The starting design is a nanobody, and its target is an ATP-binding protein from a Clostridiaceae bacterium. Every structure and every change in binding described here comes from computation; none has been measured in a laboratory.

Target sequence: MIKVIYGPKGTGKTKLLVDSANRMAKQAKGTVVFIDDSTKLIYDLSHRIRFVNVSEYPPLNHESFFGFICGILSQDYDIEGIFIDRINFITKENIEEFESFFKKLKVLAENHKTLFFITLNGPAEKMPDFLRQYTE

Starting nanobody: QVQLVESGGGLVQAGGSLRLSCAASGSVSNILYMGWYRQAPGKQRELVAAITYGGSTNYADSVKGRFTISRDNAKNTVYLQMNSLKPGDTAVYYCNLFLFRDGKAYEYWGQGTQVTVSS

Structure prediction before any mutation:
Amino acid sequence: MIKVIYGPKGTGKTKLLVDSANRMAKQAKGTVVFIDDSTKLIYDLSHRIRFVNVSEYPPLNHESFFGFICGILSQDYDIEGIFIDRINFITKENIEEFESFFKKLKVLAENHKTLFFITLNGPAEKMPDFLRQYTE
Amino acid sequence: QVQLVESGGGLVQAGGSLRLSCAASGSVSNILYMGWYRQAPGKQRELVAAITYGGSTNYADSVKGRFTISRDNAKNTVYLQMNSLKPGDTAVYYCNLFLFRDGKAYEYWGQGTQVTVSS
Repeated sequence: MIKVIYGPKGTGKTKLLVDSANRMAKQAKGTVVFIDDSTKLIYDLSHRIRFVNVSEYPPLNHESFFGFICGILSQDYDIEGIFIDRINFITKENIEEFESFFKKLKVLAENHKTLFFITLNGPAEKMPDFLRQYTE
Repeated sequence: QVQLVESGGGLVQAGGSLRLSCAASGSVSNILYMGWYRQAPGKQRELVAAITYGGSTNYADSVKGRFTISRDNAKNTVYLQMNSLKPGDTAVYYCNLFLFRDGKAYEYWGQGTQVTVSS
């Protein structure tokens, strides 16, 4: 399953994501992964969560970030959820660049039976149509 | 299975208030969050407010400061207090529940309740 929370900065999306990750980690038998571009949230996350700071690596685009996710999944078959904060801040790309990424991610999520819970920053009135299936 | 039943919608004058309720029944353990979405005719469904099991809240910019989401864990019920209503708040409001159980994520939607704000 892919769940996307889309909206402008400062609407509480990150806090919703962190709290949901912590709750899932309490109930999960396998691994919960949280991906962010800084260490700002590390103390808000349960110690059970595998935190991944992408700023430790060379800059990613949507294609290389997809490969990065595949690398994470290939190493641990017990990953039940992957939480990604502000995905368009990780790659510094326009949201329109992500249509093919989400199509591939859907197949990946189904094959691995993994929840992807993702936040995206953008104006509410400018949400791309392809995101609707992941927000509803 | 899970069922969500919304109530509390209706017609109200601009500046007025309404309180929406959503009761969840069935297999509702391990809730990650509950929320309210709305859809006006010809518009995309949009997130209005969400509340996690731990009590953290998220609000759309257009309703921040006017709407308050809350929950009653004993009743598996979420509420949306809507104050200072504007004609632009006119929509069908849908309850949403997101939970994780037995290694799977599940998402449920209510049937919707109409809110109409007249000038």

How does this nanobody sit in the model? Its first loop, CDR1, lies along a target helix: binder Leu32 rests against target Arg23 and Met24, and Tyr33 against Leu16 and Phe117. CDR2 covers the start of that helix and the glycine-rich loop before it, where binder Thr52 meets target Asp19 and Asn58 reaches Thr11. CDR3 lies over the target's strands: binder Phe98 covers Met1, Lys3, Leu115 and Phe117, while Glu107 forms a salt bridge with Lys3. Binder Phe100 reaches back to the helix, near Met24 and Gln27. Framework residues add a border, including Gln44 beside target Asp129 and Arg45 beside Glu136.

The first round trims two CDR2 side chains, T52S + N58A. What happens when both become smaller?

Result: the pair is predicted to be advantageous, and it becomes the current lead. Ser52 keeps the hydrogen bond to target Asp19 but loses Thr52's contact with Leu16. Ala58 gives up Asn58's hydrogen bond to the backbone of Thr11 and touches only Gly12. Fewer contacts, yet a better prediction: perhaps a small nonpolar residue at 58 avoids the cost of burying a polar amide, though the pair doesn't separate the two effects.

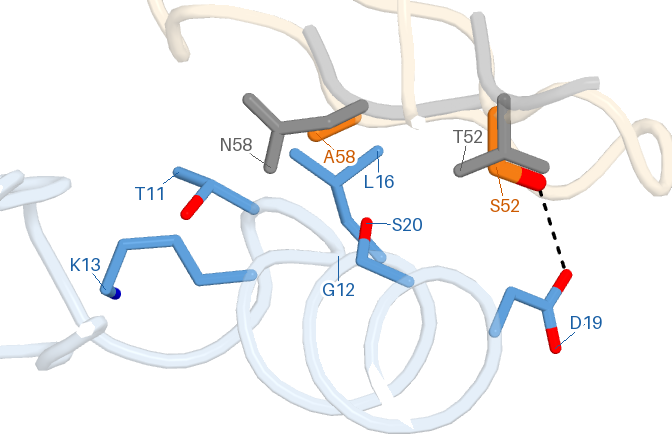
N58A and T52S near target residues Thr11, Gly12, Lys13, Leu16, Asp19 and Ser20; the old side chains are gray, the new ones orange and the target's residues blue. Dashes in these pictures mark polar contacts in a single prediction; the description keeps to bonds found in a majority of the models.

Now put charge in two places: A58D in CDR2 + G103R in CDR3. Do the new polar contacts help?

Result: together they are predicted to be severely damaging, so the current lead stays. Yet the contacts look richer. Asp58 hydrogen-bonds to target Thr11 and touches Gly12 and Lys13, while Arg103 forms salt bridges with Asp78 and Glu80. The contacts don't explain the loss; one possible inference is that a charge at 58 pays heavily to leave water.

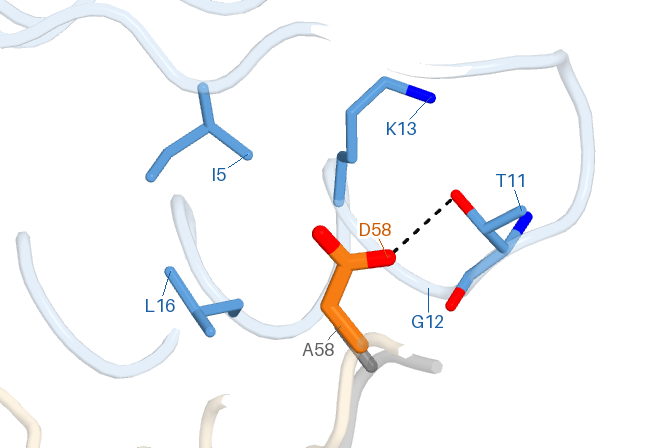
A58D beside target residues Ile5, Thr11, Gly12, Lys13 and Leu16.

What if a large CDR1 side chain is cut back while a polar one returns to CDR2, as in Y33A + A58N?

Result: this round is predicted to be severely damaging, and the current lead is kept. Tyr33 hydrogen-bonds with target Lys3 and lies against Leu16 and Phe117; Ala33 holds no steady contact with the target. Asn58 does gain a hydrogen bond to Thr11. Losing the aromatic bulk at 33 is a likely reason, but the pair can't prove it.

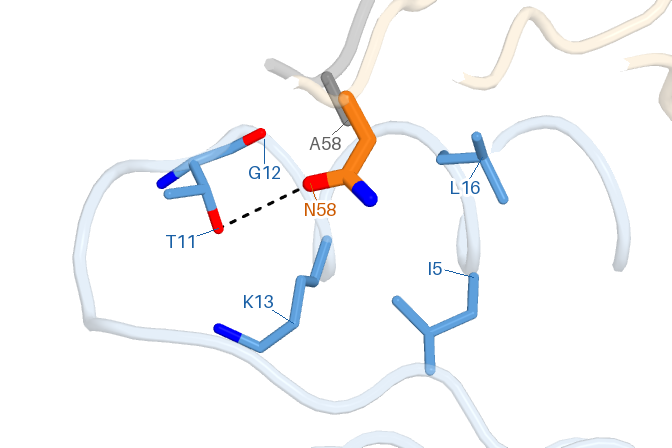
A58N beside target residues Ile5, Thr11, Gly12, Lys13 and Leu16.

The next round joins Y59R, at the end of CDR2, with F100I, in CDR3. Can both aromatic rings be replaced?

Result: the pair is predicted to be tolerated, about level with the current lead, which stays in place. Residue 59 meets target Thr11 backbone to backbone, and Arg59 keeps that bond. Ile100 still touches Met24 but loses Phe100's contacts with Gln27, Ala28 and Glu80. Isoleucine remains greasy, which may be enough beside a methionine.

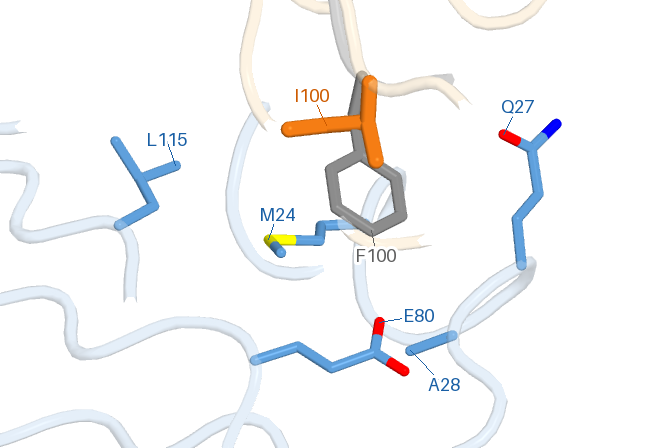
F100I near target residues Met24, Gln27, Ala28, Glu80 and Leu115.

Here is a single change in CDR3: E107R. What does reversing the charge do?

Result: it is predicted to be damaging, and the current lead stands. Glu107 forms a salt bridge with target Lys3. Arg107 instead places a positive charge near that lysine, while finding a hydrogen bond to the backbone of Glu136. Repulsion between like charges is the probable reason, and here no second change blurs the reading.

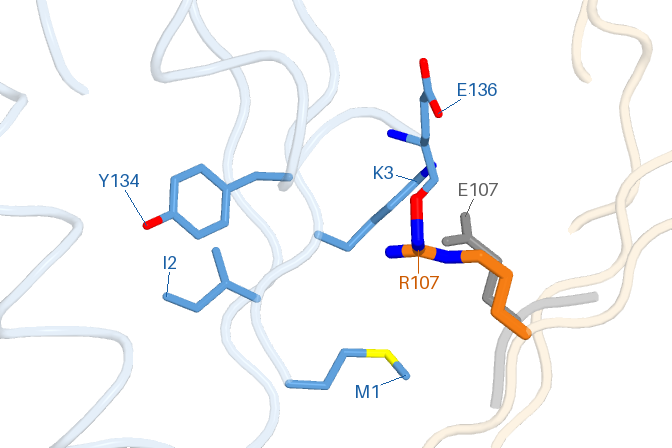
E107R near target residues Met1, Ile2, Lys3, Tyr134 and Glu136.

Back in CDR1, what follows if residue 30 loses its side chain altogether, with N30G?

Result: this change is predicted to be advantageous, and the current lead now carries Gly30. Asn30 rests against target Gln27, whereas Gly30 makes only slight contact with Gln27 and Arg23. The contacts alone don't account for the gain. Perhaps the polar asparagine was simply paying more than it earned there.

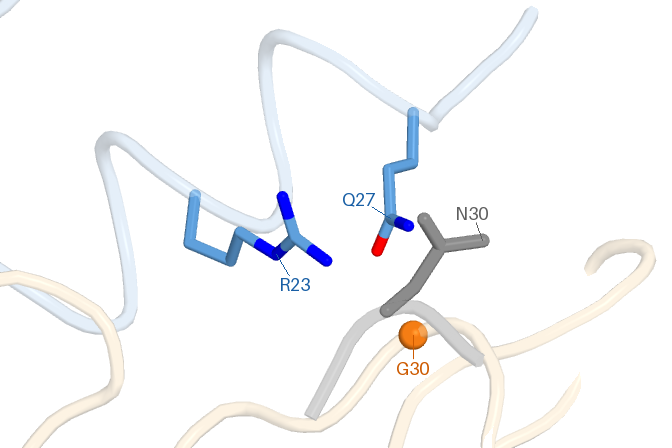
N30G near target residues Arg23 and Gln27.

One position along, I31L swaps one greasy side chain for another of the same size. Does the target notice?

Result: the change is predicted to be neutral, and the current lead is unchanged. Both residues make the same hydrogen bond to target Arg23 through their own backbone. Since neither side chain has a listed contact with the target, the similar outcome is unsurprising.

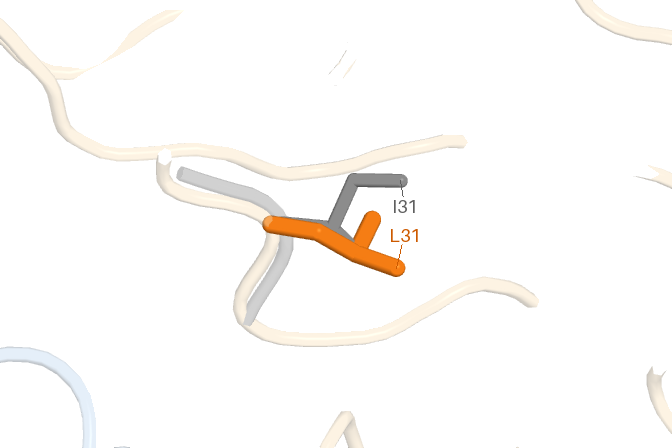
I31L, with no target residue close enough to be drawn.

Next come Y33D in CDR1 + Y53F in CDR2. Can an acid near a target lysine stand in for an aromatic ring?

Result: the pair is predicted to be damaging, so the current lead remains. Asp33 gains a salt bridge with target Lys3 and a hydrogen bond to Ser20, but loses Tyr33's contact with Leu16 and Phe117. Phe53 still lies against Arg23, as Tyr53 does. The new charge pairing probably fails to repay the lost greasy contact, although the two changes aren't tested apart.

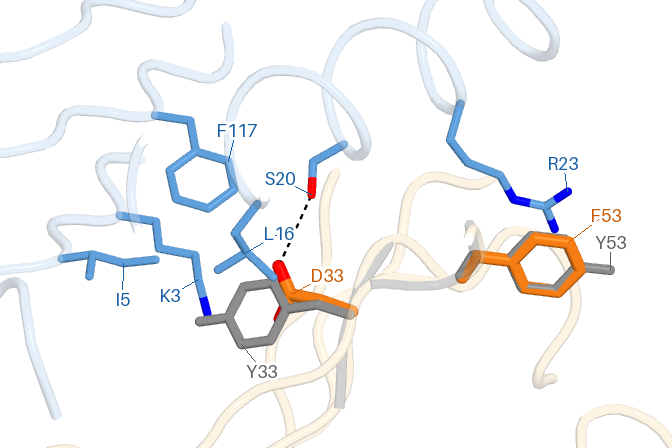
Y33D and Y53F near target residues Lys3, Ile5, Leu16, Ser20, Arg23 and Phe117.

What do two acids do at this end of the interface, G30D in CDR1 + F100E in CDR3?

Result: they are predicted to be severely damaging, and the current lead is kept. Asp30 makes no more than glancing contact with target Arg23 and Gln27, much like Gly30. Glu100 bonds with Gln27 and still touches Met24, but loses Phe100's contact with Ala28 and brings its negative charge close to Glu80. That repulsion is a plausible cause, with Asp30's share unknown.

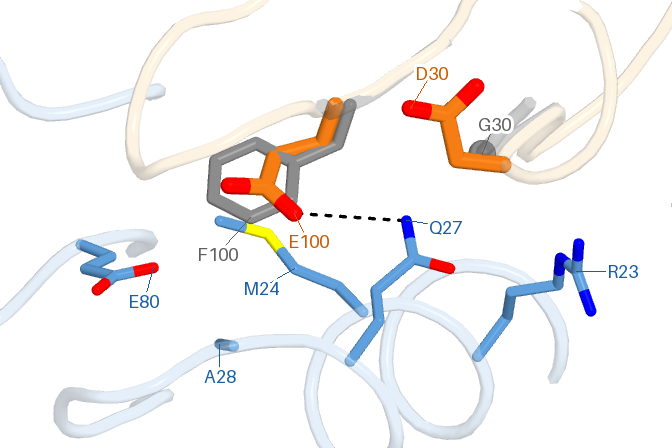
F100E and G30D near target residues Arg23, Met24, Gln27, Ala28 and Glu80.

G103R returns, this time alone. What is the arginine in CDR3 worth by itself?

Result: it is predicted to be tolerated, with no clear gain or loss, so the current lead stays. Gly103 hardly meets target Glu80, while Arg103 forms salt bridges with Asp78 and Glu80. The charges match, but the cost of drawing them out of water may cancel the benefit. The result also shifts suspicion for the earlier loss with A58D toward Asp58, though the lead has changed since then.

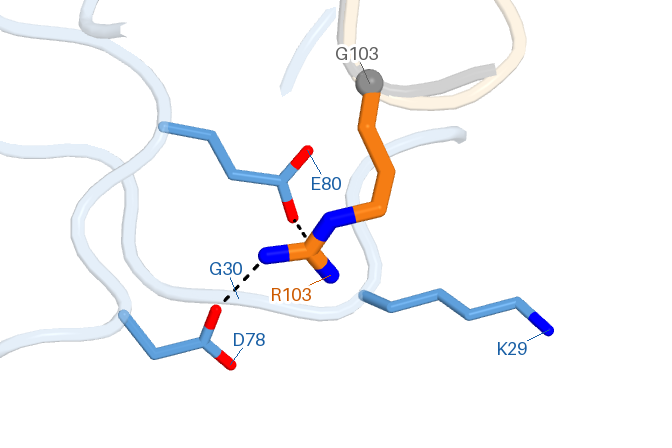
G103R near target residues Lys29, Gly30, Asp78 and Glu80.

Now L32N in CDR1 + Y59F in CDR2. How do a polar swap and a lost hydroxyl fare together?

Result: the pair is predicted to be severely damaging, and the current lead holds. Leu32 rests against target Arg23 and Met24; Asn32 leaves both for a hydrogen bond with Ser20. Phe59 keeps the backbone bond to Thr11. Phe100 also shifts, losing Ala28 and Glu80. Replacing a greasy side chain beside Met24 with a polar one is the likelier cause, but this remains an inference.

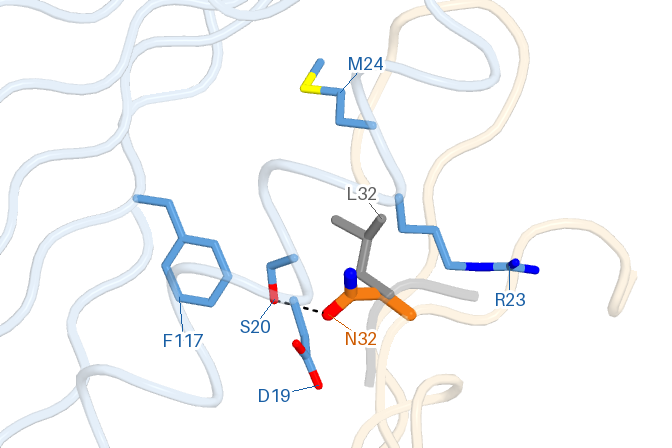
L32N near target residues Asp19, Ser20, Arg23, Met24 and Phe117.

Two more aromatic residues change in Y53V, in CDR2, + F98N, in CDR3. What is lost with the rings?

Result: this round is predicted to be severely damaging, and the current lead stays. Phe98 covers target Met1, Lys3, Leu115 and Phe117; Asn98 only grazes Met1 and Lys3. Val53 has little left of Tyr53's contact with Arg23. A polar side chain suits the greasy patch around Leu115 and Phe117 poorly, which probably matters, but the shares can't be divided.

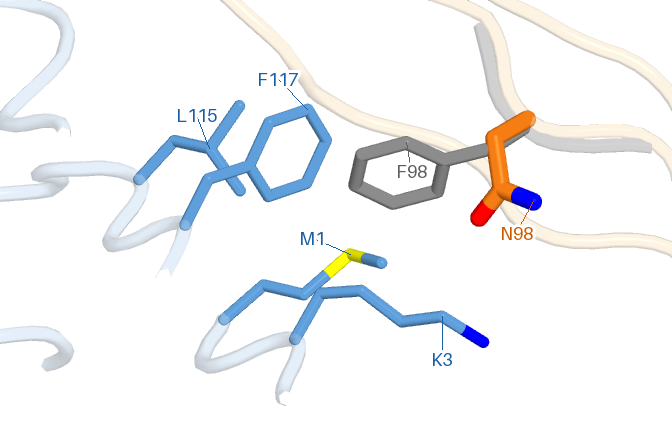
F98N near target residues Met1, Lys3, Leu115 and Phe117.

What if both positions gain polar groups while size is kept or increased, with A58N in CDR2 + F100Y in CDR3?

Result: the pair is predicted to be damaging, and the current lead remains. Asn58 now touches target Gly12, Lys13 and Leu16 and bonds to the backbone of Lys13. Tyr100 gains a hydrogen bond to Glu80 but loses contact with Gln27 and Ala28. Added hydrogen bonds don't rescue the prediction, perhaps because burying polar groups has its own cost.

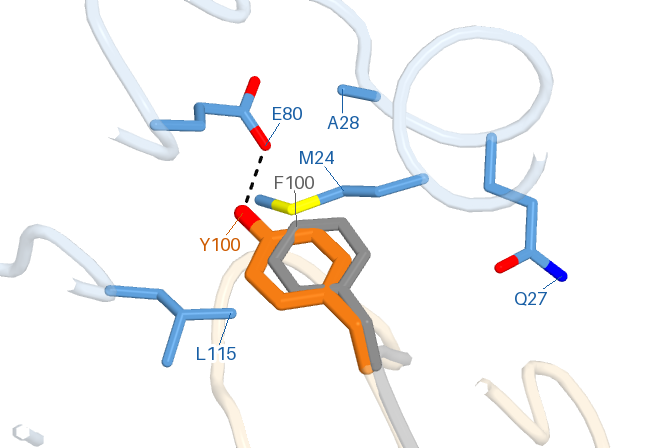
F100Y near target residues Met24, Gln27, Ala28, Glu80 and Leu115.

This round adds a methyl group in CDR2 and exchanges a ring for a smaller greasy side chain in CDR3: G54A + F98L. Is that a fair trade?

Result: the pair is predicted to be advantageous, and both changes enter the current lead. Ala54 settles against target Asp19, which Gly54 hardly meets. Leu98 keeps Phe117 but gives up Phe98's contacts with Met1, Lys3 and Leu115, while binder Glu107 gains contact with Met1. Leucine stays greasy, so it may still suit this patch; which change brings the gain is unresolved.

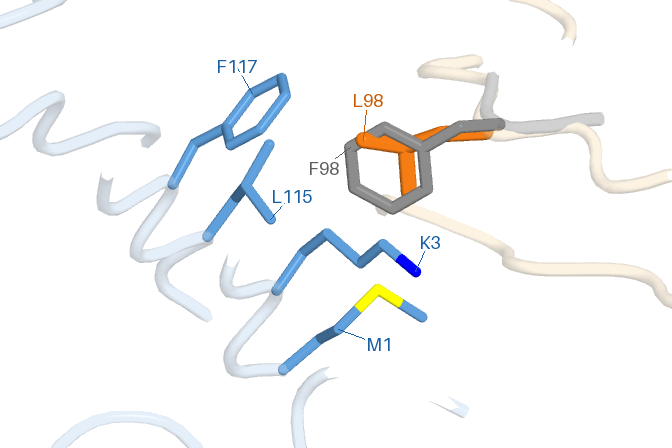
F98L near target residues Met1, Lys3, Leu115 and Phe117.

Consider Y33V in CDR1 + S52N in CDR2. Can a smaller greasy side chain replace the tyrosine while residue 52 grows?

Result: the pair is predicted to be severely damaging, and the current lead is retained. Val33 still touches target Leu16 and Phe117 but loses Tyr33's hydrogen bond to Lys3. Asn52 keeps its bond to Asp19 and adds contact with Leu16, yet neighboring Ala54 loses Asp19. Valine's smaller size and lack of a hydroxyl may explain part of the loss.

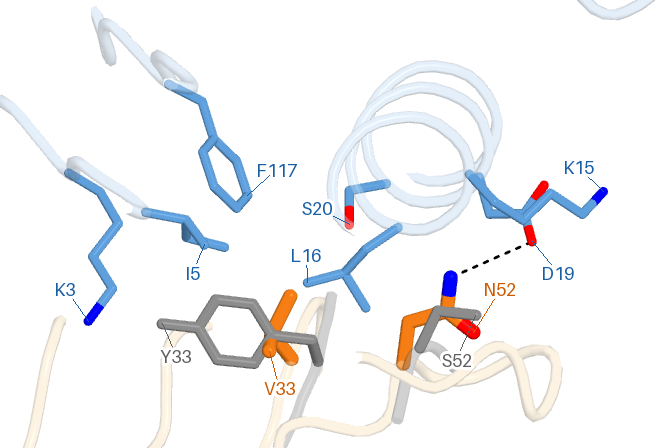
Y33V and S52N near target residues Lys3, Ile5, Lys15, Leu16, Asp19, Ser20 and Phe117.

The overall best is therefore the lead carrying N30G, T52S, G54A, N58A and F98L. It is predicted to bind far better than the starting design, and its modelled interface is a confident one.

Final nanobody: QVQLVESGGGLVQAGGSLRLSCAASGSVSGILYMGWYRQAPGKQRELVAAISYAGSTAYADSVKGRFTISRDNAKNTVYLQMNSLKPGDTAVYYCNLLLFRDGKAYEYWGQGTQVTVSS

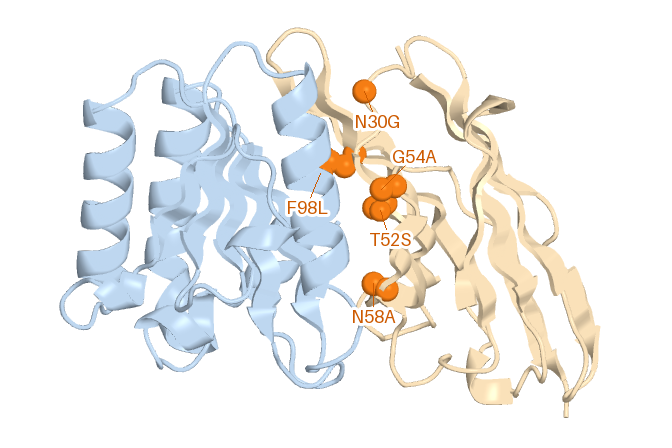
The whole final complex, with the target in pale blue, the binder in pale orange and the side chains that differ from the start as orange spheres.

What, then, does this target want from a binder? The predictions favor a greasy core with well-placed charge at its edge. At 33, they favor tyrosine, which meets target Leu16, Phe117 and Lys3; alanine, aspartate and valine all fare worse, though always alongside another change. At 98, a greasy side chain suits Phe117, with leucine in a winning pair and asparagine in a losing one. At 100, phenylalanine is a sound choice beside Met24; isoleucine appears in a tolerated pair, tyrosine and glutamate in losing ones. Leucine at 32 looks worth keeping, on the evidence of one pair.

Glu107 has the clearest charge lesson: keep an acid facing target Lys3, and avoid a positive charge there. In CDR2, the predictions favor small residues: serine at 52 bonding with Asp19, alanine at 54 and alanine at 58. Asparagine and aspartate at 58 appear only in losing pairs after alanine is adopted. Glycine is favored over asparagine at 30, on its own evidence. Positions 31 and 59 contribute backbone bonds, so their side chains may have more freedom. Above all, avoid judging a change by its new hydrogen bonds or salt bridges alone: here, several arrive with no predicted gain, or with a loss.